The binder covered a mostly helical surface on a DUF2203 family protein from Gemmatimonadota, extending onto neighbouring loops and strands. This surface mixed hydrophobic side chains with charged ones.

Target sequence: MTATRTDRLFGQEEASATLPLVRQVVADIQRDNQALEIVLPRLKEARIRSREPGAGVPELEQLRHEVAEITTRFEAYLDELARVGCVYRGTTGNVDFRSEEGGRPVFLCWSPDEPTVTWSHPIGLACRFRSPIETHVVLPVGGL

Starting minibinder, with three helices and 73 residues: SKRLKELKKKFESLVDGYAKFFFSEGYESPFVKRLKEEIEELEEDADDDDDDYSSYIEFLKSLLKQILDVYKD

The two are predicted to dock like this:
């Protein structure tokens, strides 16, 4: 994924608006990663057993299909994250969105189970160094 | 209907063919190839000062290792 170099900048509301999709993709990634951790060792064992002469390994074909389906879905998950233009941080499950605060580049940061995007951290620092987003409200000069 | 059954049969055949790539000598599955390419791109783009992709790279490498372990032996 090269999304971080060509990504648009996100505002806080814009990043939060992606969460119905992003939350689902992240949850699916976590679920399917756990499934692979279980299925791949079983596939390896079945593959090894299938090398014995006369061995019938009926589960081998089922395990092959299961892994193929999971990895096909993973390709779709990675494509969806790239289309959004956000940065998935891996095992932490956090998602960052490239942005600016006061003209300085930052990441807006979201963790699973948070309802909206409310944190930011400097570029180059991990999400654990995040703090609340600085919000600036500019009232119209002649409009009040 | 006959069309729906034909589409399901085509999908199942595609998955069956894809699954065989995990065990074919000389072939990488498309997903394994994608993982290797993405890891390489991120490591080339890595900058000690700008952005921390290390956790994502570790995730991709772990996934790749788990899949490749099936091919060992």
């Amino acid at each position: 994924m090269t999304a971080t170099r060509t990504d648009r900048l996100f505002g806080q509301e814009e990043a939060s608006a992606t969460l119905p999709l992003v939350r689902q993709v992240v949850a699916d990634i976590q679920r399917d990663n756990q499934a692979l951790e279980i299925v791949l060792p079983r596939l390896k064992e079945a593959r090894i057993r299938s090398r014995e002469p006369g061995a019938g390994v009926p589960e081998l074909e089922q395990l092959r299909h299961e892994v193929a389906e999971i990895t096909t879905r993973f390709e779709a998950y990675l494509d969806e994250l790239a289309r959004v233009g956000c940065v998935y941080r891996g095992t932490t499950g956090n998602v960052d969105f490239r942005s600016e605060e006061g003209g300085r580049p930052v990441f807006l940061c979201w963790s699973p189970d948070e309802p909206t995007v409310t944190w930011s951290h400097p570029i180059g620092l991990a999400c654990r160094f995040r703090s609340p987003i600085e919000t600036h409200v500019v009232l119209p000069v002649g409009g009040l | 209907s006959k069309r729906l059954k034909e589409l399901k049969k085509k999908f199942e055949s595609l998955v069956d063919g894809y699954a065989k790539f995990f065990f074919s000598e000389g072939y990488e599955s498309p997903f394994v190839k994608r993982l290797k390419e993405e890891i390489e791109e991120l490591e080339e783009d890595a900058d000690d000062d700008d952005d921390d992709y290390s956790s994502y790279i570790e995730f991709l490498k772990s996934l790749l290792k788990q899949i490749l372990d099936v091919y060992k032996d």

A script chose the mutations, applying each pair to the best binder so far, the incumbent. All structures and all gains or losses in binding were computed, and none was checked by experiment. Mutated residues belong to the binder, and the partners they touch belong to the target.

## Design 1

Ser55→Gly/Asp69→Glu changed two residues in the third helix. Ser55 had rested against target Arg89, and Asp69 had formed a backbone hydrogen bond with Lys44. The design was predicted to bind more tightly and became the incumbent.

Glu69 formed a salt bridge with Lys44, probably thanks to its longer reach. Gly55 only grazed the target, but binder Tyr56 gained a backbone hydrogen bond with Arg89. Either mutation could have helped.

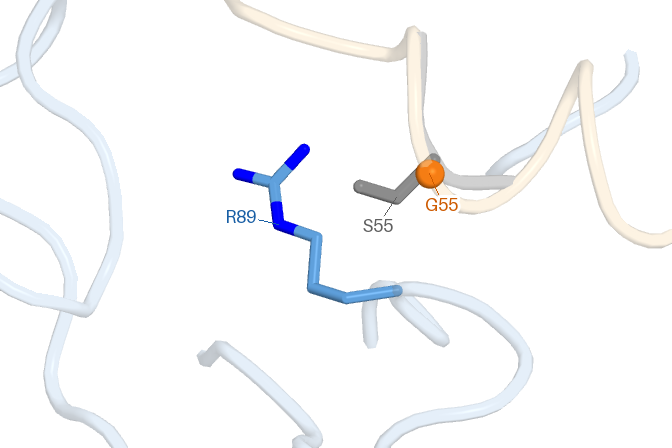
Ser55→Gly beside target Arg89, with the old side chain gray, the new one orange and target residues blue. The close-ups each come from a single predicted structure, whose polar contacts are dashed; the text counts only contacts that most of the models share.

## Design 2

Asp16→Arg/Asp51→Glu replaced a residue that brushed target His65 and a loop residue that formed salt bridges with Arg89 and Arg98 while touching Phe107. The pair was expected to reduce affinity sharply.

No reliable complex emerged. Glutamate kept the charge at 51 but may have been too long to fit between the arginines; the charge reversal at 16 could also have contributed.

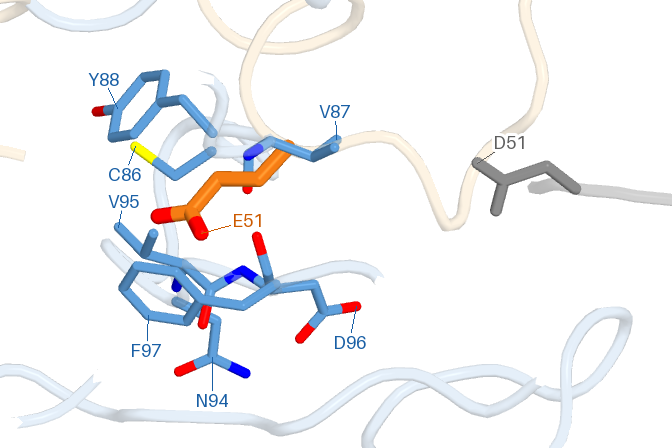
Asp51→Glu overlaid on the incumbent's pose, near target Val87, Tyr88 and Asp96.

## Design 3

Arg34 had contacted target Glu75 and Leu78 and paired with Asp79, while Asp73 had paired with Arg47 and Arg51. Arg34→Lys/Asp73→Asn ranked far lower.

The binder's placement became uncertain. Lysine offers fewer hydrogen bonds than arginine and asparagine has no charge, so both charged attachments may have weakened.

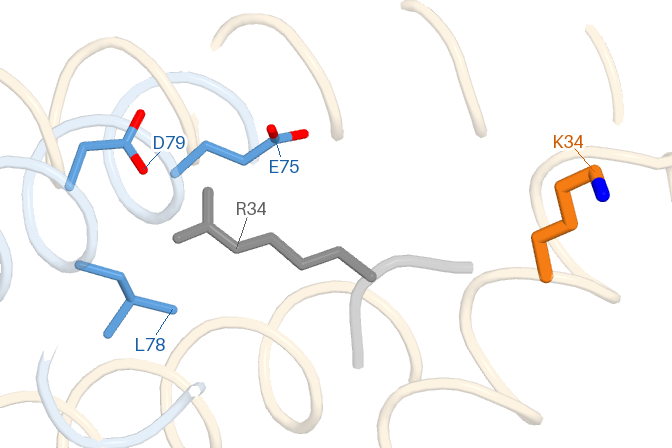
Arg34→Lys overlaid on the incumbent's pose, with target Glu75, Leu78 and Asp79.

## Design 4

Glu69→Trp/Val70→Leu altered the salt-bridge partner of target Lys44 and a valine lying against Leu40, Leu43 and Lys44. The predicted effect was negative.

Trp69 lay against Leu40, Pro41 and Lys44, with a backbone hydrogen bond to the last, and Leu70 kept the valine's partners. The extra packing apparently did not repay the lost salt bridge, although the leucine's bulk may also have mattered.

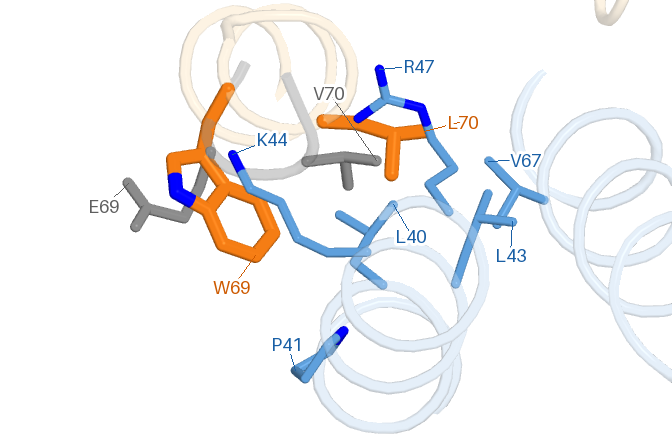
Glu69→Trp/Val70→Leu among target Leu40, Pro41, Leu43 and Lys44.

## Design 5

In Leu14→Ser/Phe59→Leu, the original leucine had scarcely reached target Thr72, whereas the phenylalanine had contacted Ile29, Tyr88 and Gly90. Predicted binding was much weaker.

No dependable pose was found. Leucine may have underfilled the space at 59, or serine may have destabilized the first helix.

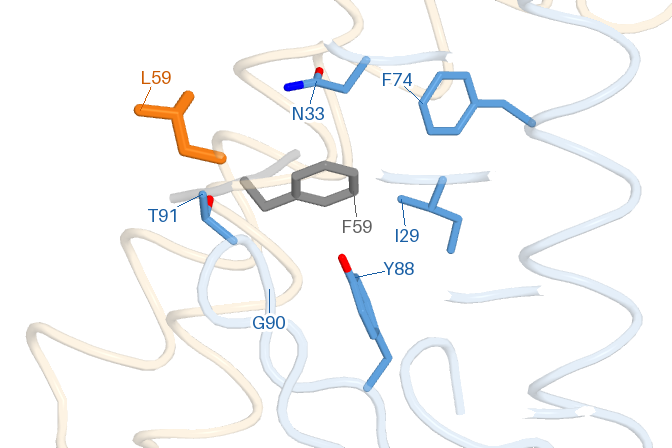
Phe59→Leu overlaid on the incumbent's pose, near target Ile29, Phe74 and Tyr88.

## Design 6

Val15→Ala/Asp50→Glu shortened a side chain touching target Ala68, Glu69 and Thr72 and lengthened one that skimmed Ile123 and Gly124. The ranking was essentially unchanged, and the incumbent stayed.

Ala15 retained only Ala68, and Glu50 remained peripheral. The valine's additional contacts seemed to contribute little.

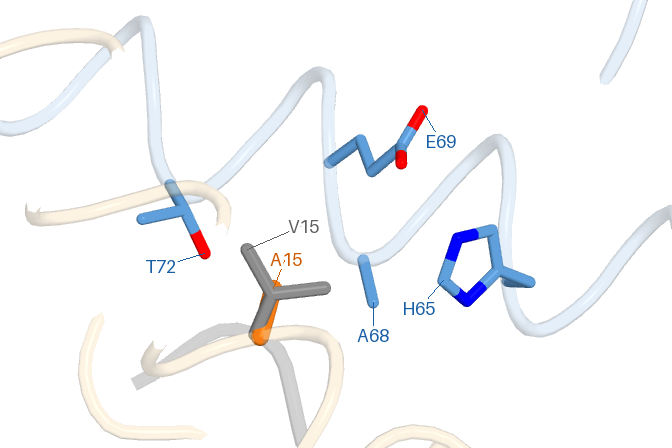
Val15→Ala facing target His65, Ala68, Glu69 and Thr72.

## Design 7

Val15→Pro/Tyr56→Phe replaced the same valine and a tyrosine that lay against target Tyr88 and hydrogen-bonded to Arg89 through its backbone. A large drop in affinity was expected.

The complex could not be modelled with confidence. Proline, lacking a backbone NH, probably disrupted the first helix, though the loss of tyrosine's hydroxyl was not tested separately.

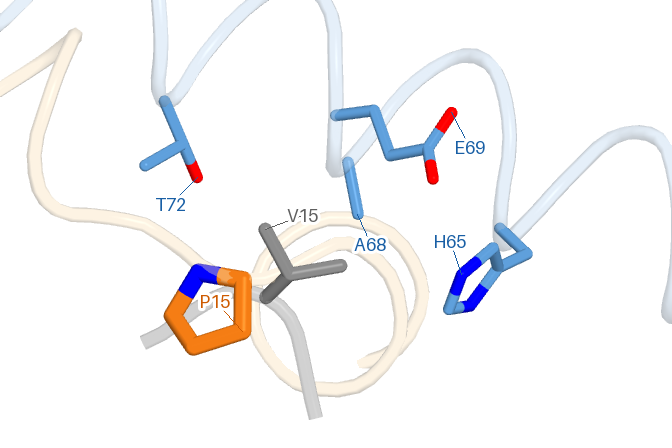
Val15→Pro overlaid on the incumbent's pose, opposite target Ala68, Glu69 and Thr72.

## Design 8

Phe23 had nestled against target Leu43 and Val67, and Leu42 had lightly touched Thr2. With Phe23→Tyr/Leu42→Gln, the design ranked lower.

Neither new residue held a consistent contact. Binder Glu69 gained a backbone hydrogen bond to target Lys44, but binder Val15 lost Thr72 and binder Tyr56 lost its bond to Arg89. A hydroxyl may have suited the nonpolar patch poorly, or glutamine may have loosened the binder's fold.

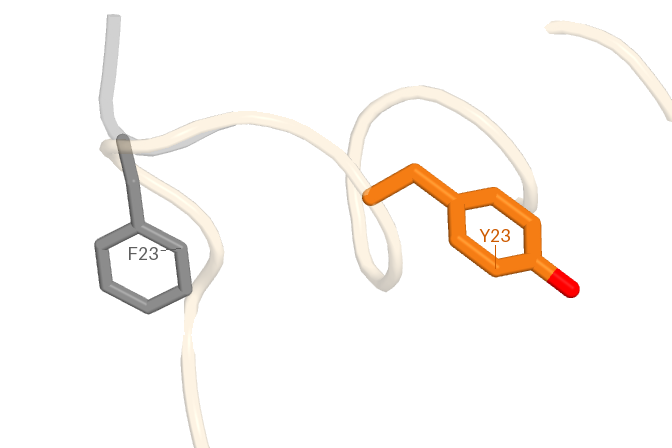
Phe23→Tyr with the old binder overlaid on the new pose, and no target residue close enough to draw.

## Design 9

Glu38→Asp/Tyr71→His changed a residue resting on target Thr2 and another in marginal contact with Arg47. The predicted effect was strongly negative.

No trustworthy pose resulted, which such modest contacts did not explain.

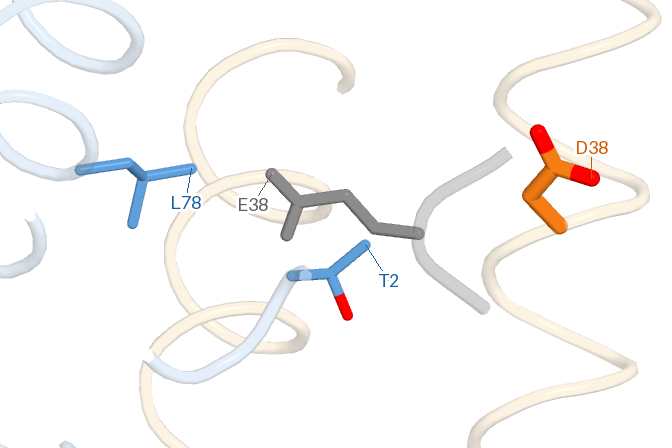
Glu38→Asp overlaid on the incumbent's pose, near target Thr2 and Leu78.

## Design 10

Glu38→Gln/Tyr56→Asp again replaced the glutamate beside target Thr2, along with the tyrosine at Tyr88 and Arg89. This binder was predicted to bind far more weakly.

Its position was unresolved. A small, charged aspartate probably fitted badly in the largely hydrophobic surroundings of position 56, but a role for Gln38 remained possible.

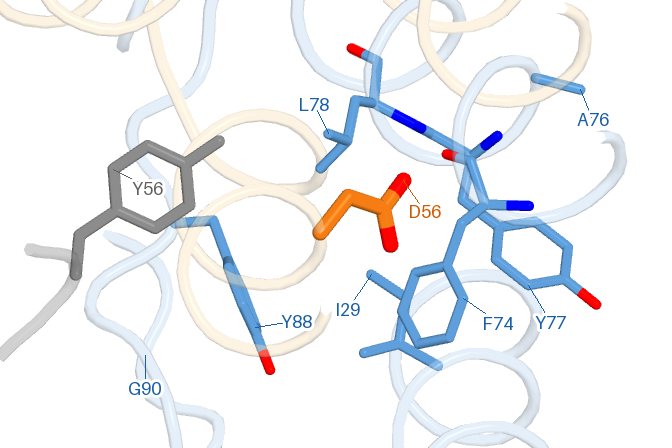
Tyr56→Asp overlaid on the incumbent's pose, near target Phe74, Leu78 and Tyr88.

## Design 11

Leu63 had sat against target Phe74, and Glu69 had paired with Lys44. Leu63→Ser/Glu69→Trp was expected to reduce affinity greatly.

No convincing complex formed. Trp69 had cost less in design 4, with a different companion mutation, suggesting that losing the hydrophobic leucine added substantial harm.

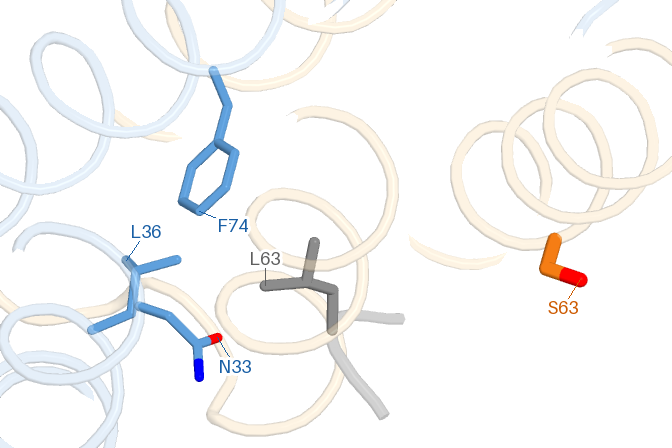
Leu63→Ser overlaid on the incumbent's pose, with target Asn33, Leu36 and Phe74.

## Design 12

Tyr18→Arg/Tyr56→Trp replaced two tyrosines. The first had touched target Ala68 and hydrogen-bonded to Glu75, and the second had contacted Tyr88 and Arg89. The pair was expected to enhance affinity, and this design became the incumbent.

Arg18 formed a salt bridge with Glu75 and a hydrogen bond with Thr72, while Trp56 spread across Leu78, Tyr88, Arg89 and Gly90. Binder Phe11, Ala19 and Phe22 gained contacts, whereas binder Phe59 lost Tyr88 and Gly90 and binder Arg34 lost its hydrogen bond to Glu75. Charge pairing and a broader ring were both plausible benefits, and neither was isolated.

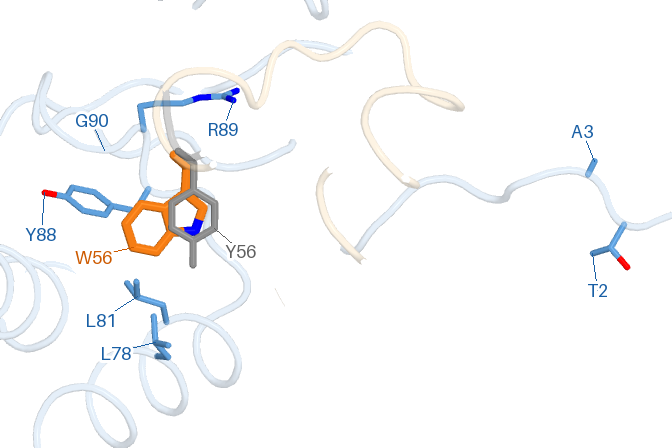
Tyr56→Trp among target Leu78, Tyr88, Arg89 and Gly90.

## Design 13

Phe31→Met/Phe59→Gln removed two rings that met target Phe74. Phe31 had also touched Thr71 and Glu75, and Phe59 had touched Ile29 and Asn33. The design ranked well below the new incumbent.

No reliable arrangement was found. Flexible methionine and polar glutamine probably could not reproduce the aromatic packing around Phe74.

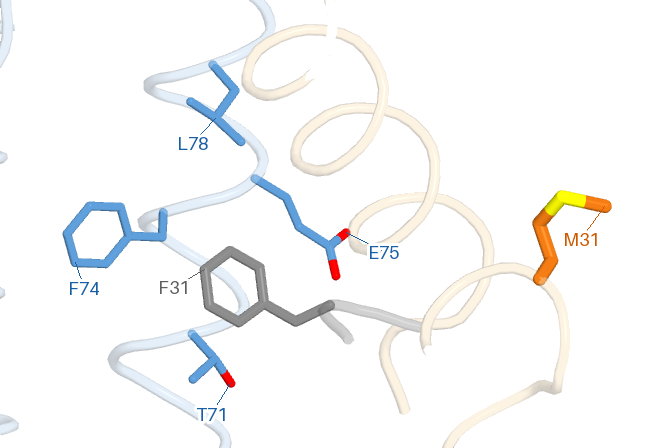
Phe31→Met overlaid on the incumbent's pose, with target Thr71, Phe74, Glu75 and Leu78.

## Design 14

Tyr53 had lain against target Val87 and hydrogen-bonded to Arg98, and Leu63 had contacted Phe74. For Tyr53→Arg/Leu63→Thr, the predicted effect was large and negative.

The pose was uncertain. Arg53 would have brought positive charge near the target's arginines, and threonine offered Phe74 less hydrophobic surface.

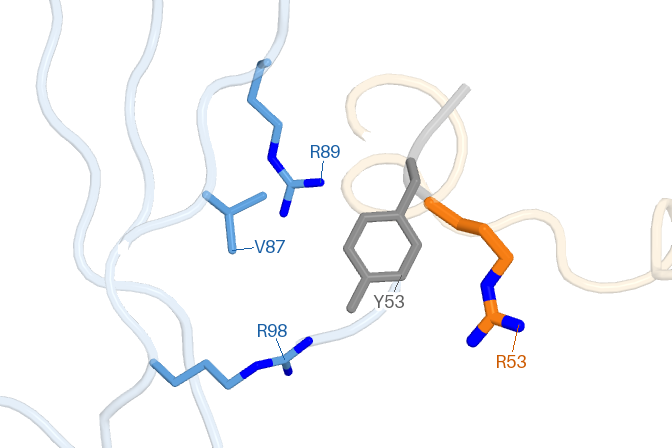
Tyr53→Arg overlaid on the incumbent's pose, near target Val87, Arg89 and Arg98.

## Design 15

Val15→Phe/Phe31→Lys enlarged a residue facing target His65, Ala68, Glu69 and Thr72 and replaced the ring on Thr71, Phe74 and Glu75. Much weaker binding was predicted.

The binder found no well-defined position. Phenylalanine may have crowded the target helix, and lysine would have put a charge beside Phe74.

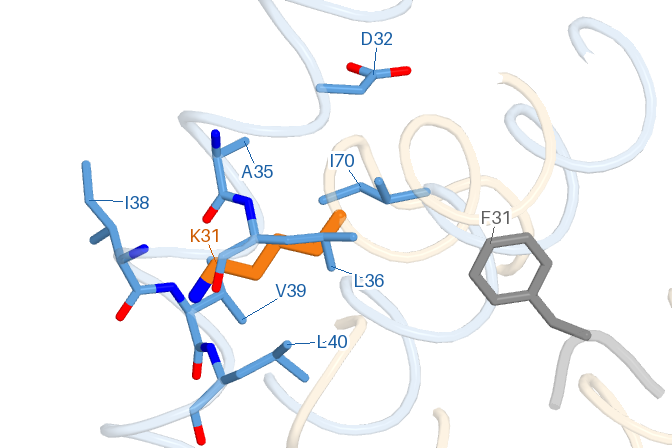
Phe31→Lys overlaid on the incumbent's pose, with target residues including Ala35, Leu36, Val39 and Ile70.

## Design 16

Phe23 had contacted target Leu43, Arg47 and Arg64, while Asp51 had bridged Arg89 and Arg98. Phe23→Leu/Asp51→Glu ranked much lower.

No credible complex was obtained. The shared result with design 2 cast suspicion on Glu51, although losing the ring at 23 could also have hurt.

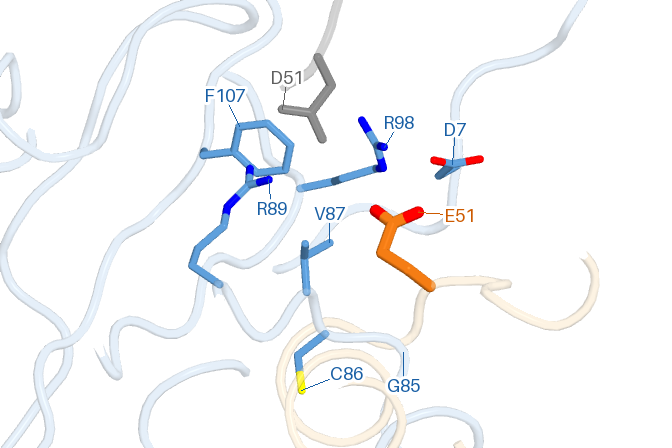
Asp51→Glu overlaid on the incumbent's pose, near target Arg89, Arg98 and Phe107.

## Design 17

Leu14→Ile/Tyr53→Met altered the leucine grazing target Thr72 and the tyrosine at Val87 and Arg98. The mutations were expected to reduce affinity severely.

The modelled placement was unreliable. Methionine lacked tyrosine's ring and hydroxyl, a plausible cause, but branched isoleucine may also have disturbed the first helix.

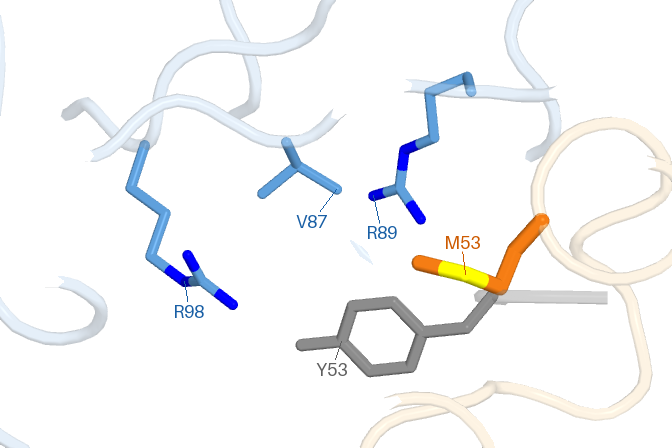
Tyr53→Met with target Val87, Arg89 and Arg98.

## Design 18

Arg18→Tyr/Phe22→Val reverted the arginine bonded to target Thr72 and Glu75 and shrank a residue touching Leu43, Arg64 and Val67. The design was predicted to bind far more weakly.

Neither replacement kept a stable contact. Binder Phe11 and Val15 also lost contacts, while binder Val70 and Tyr71 gained some. Since earlier incumbents had accommodated Tyr18, the missing ring at 22 probably added to the cost of losing the salt bridge.

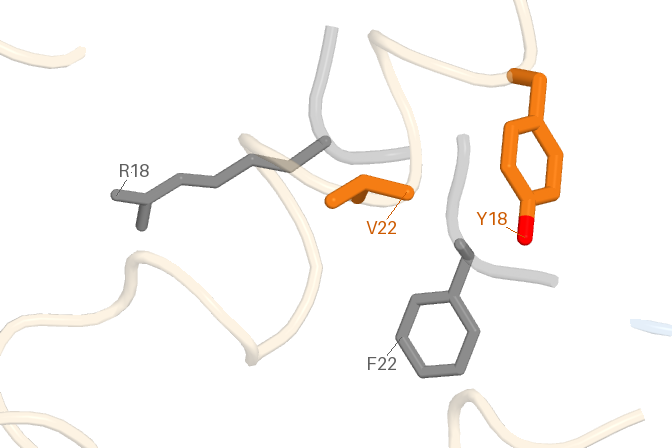
Arg18→Tyr/Phe22→Val with the old binder overlaid on the new pose, and no target residue near enough to show.

## The resulting binder

Design 12 was the best overall, carrying Tyr18→Arg/Ser55→Gly/Tyr56→Trp/Asp69→Glu. It ranked far higher than the starting binder, and its interface was predicted with confidence.

Final sequence: SKRLKELKKKFESLVDGRAKFFFSEGYESPFVKRLKEEIEELEEDADDDDDDYSGWIEFLKSLLKQILEVYKD

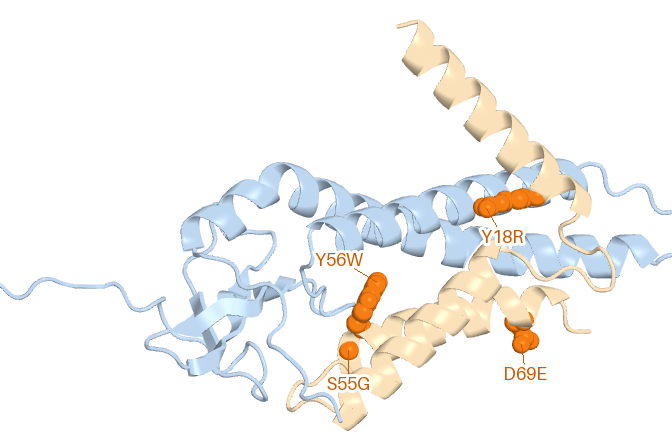
The final complex, with the target pale blue, the binder pale orange and side chains that differ from the start as orange spheres.

## What the target wanted

Because mutations came in pairs, preferences at single positions remained inferences. The predictions favored large hydrophobic side chains across the middle of the site. Binder Phe31, Phe59 and Leu63 surrounded target Phe74, binder Phe22, Phe23 and Val70 covered target Leu43, and binder Trp56 spanned target Leu78 and Tyr88.

Around this core, they favored complementary charges: binder Arg18 and Arg34 for target Glu75 and Asp79, binder Glu69 for target Lys44, and binder Asp73 for target Arg47 and Arg51. In the binder's acidic loop, the short Asp51 paired with target Arg89 and Arg98, with Tyr53 alongside offering a ring and a hydrogen bond. Position 15 suited valine or alanine, and the peripheral position 50 accepted either acidic residue.

The predictions argued against shrinking the hydrophobic anchors or making them polar, placing proline or a bulky ring at 15, lengthening Asp51, replacing Tyr53, and giving up salt bridges, even in exchange for more packing.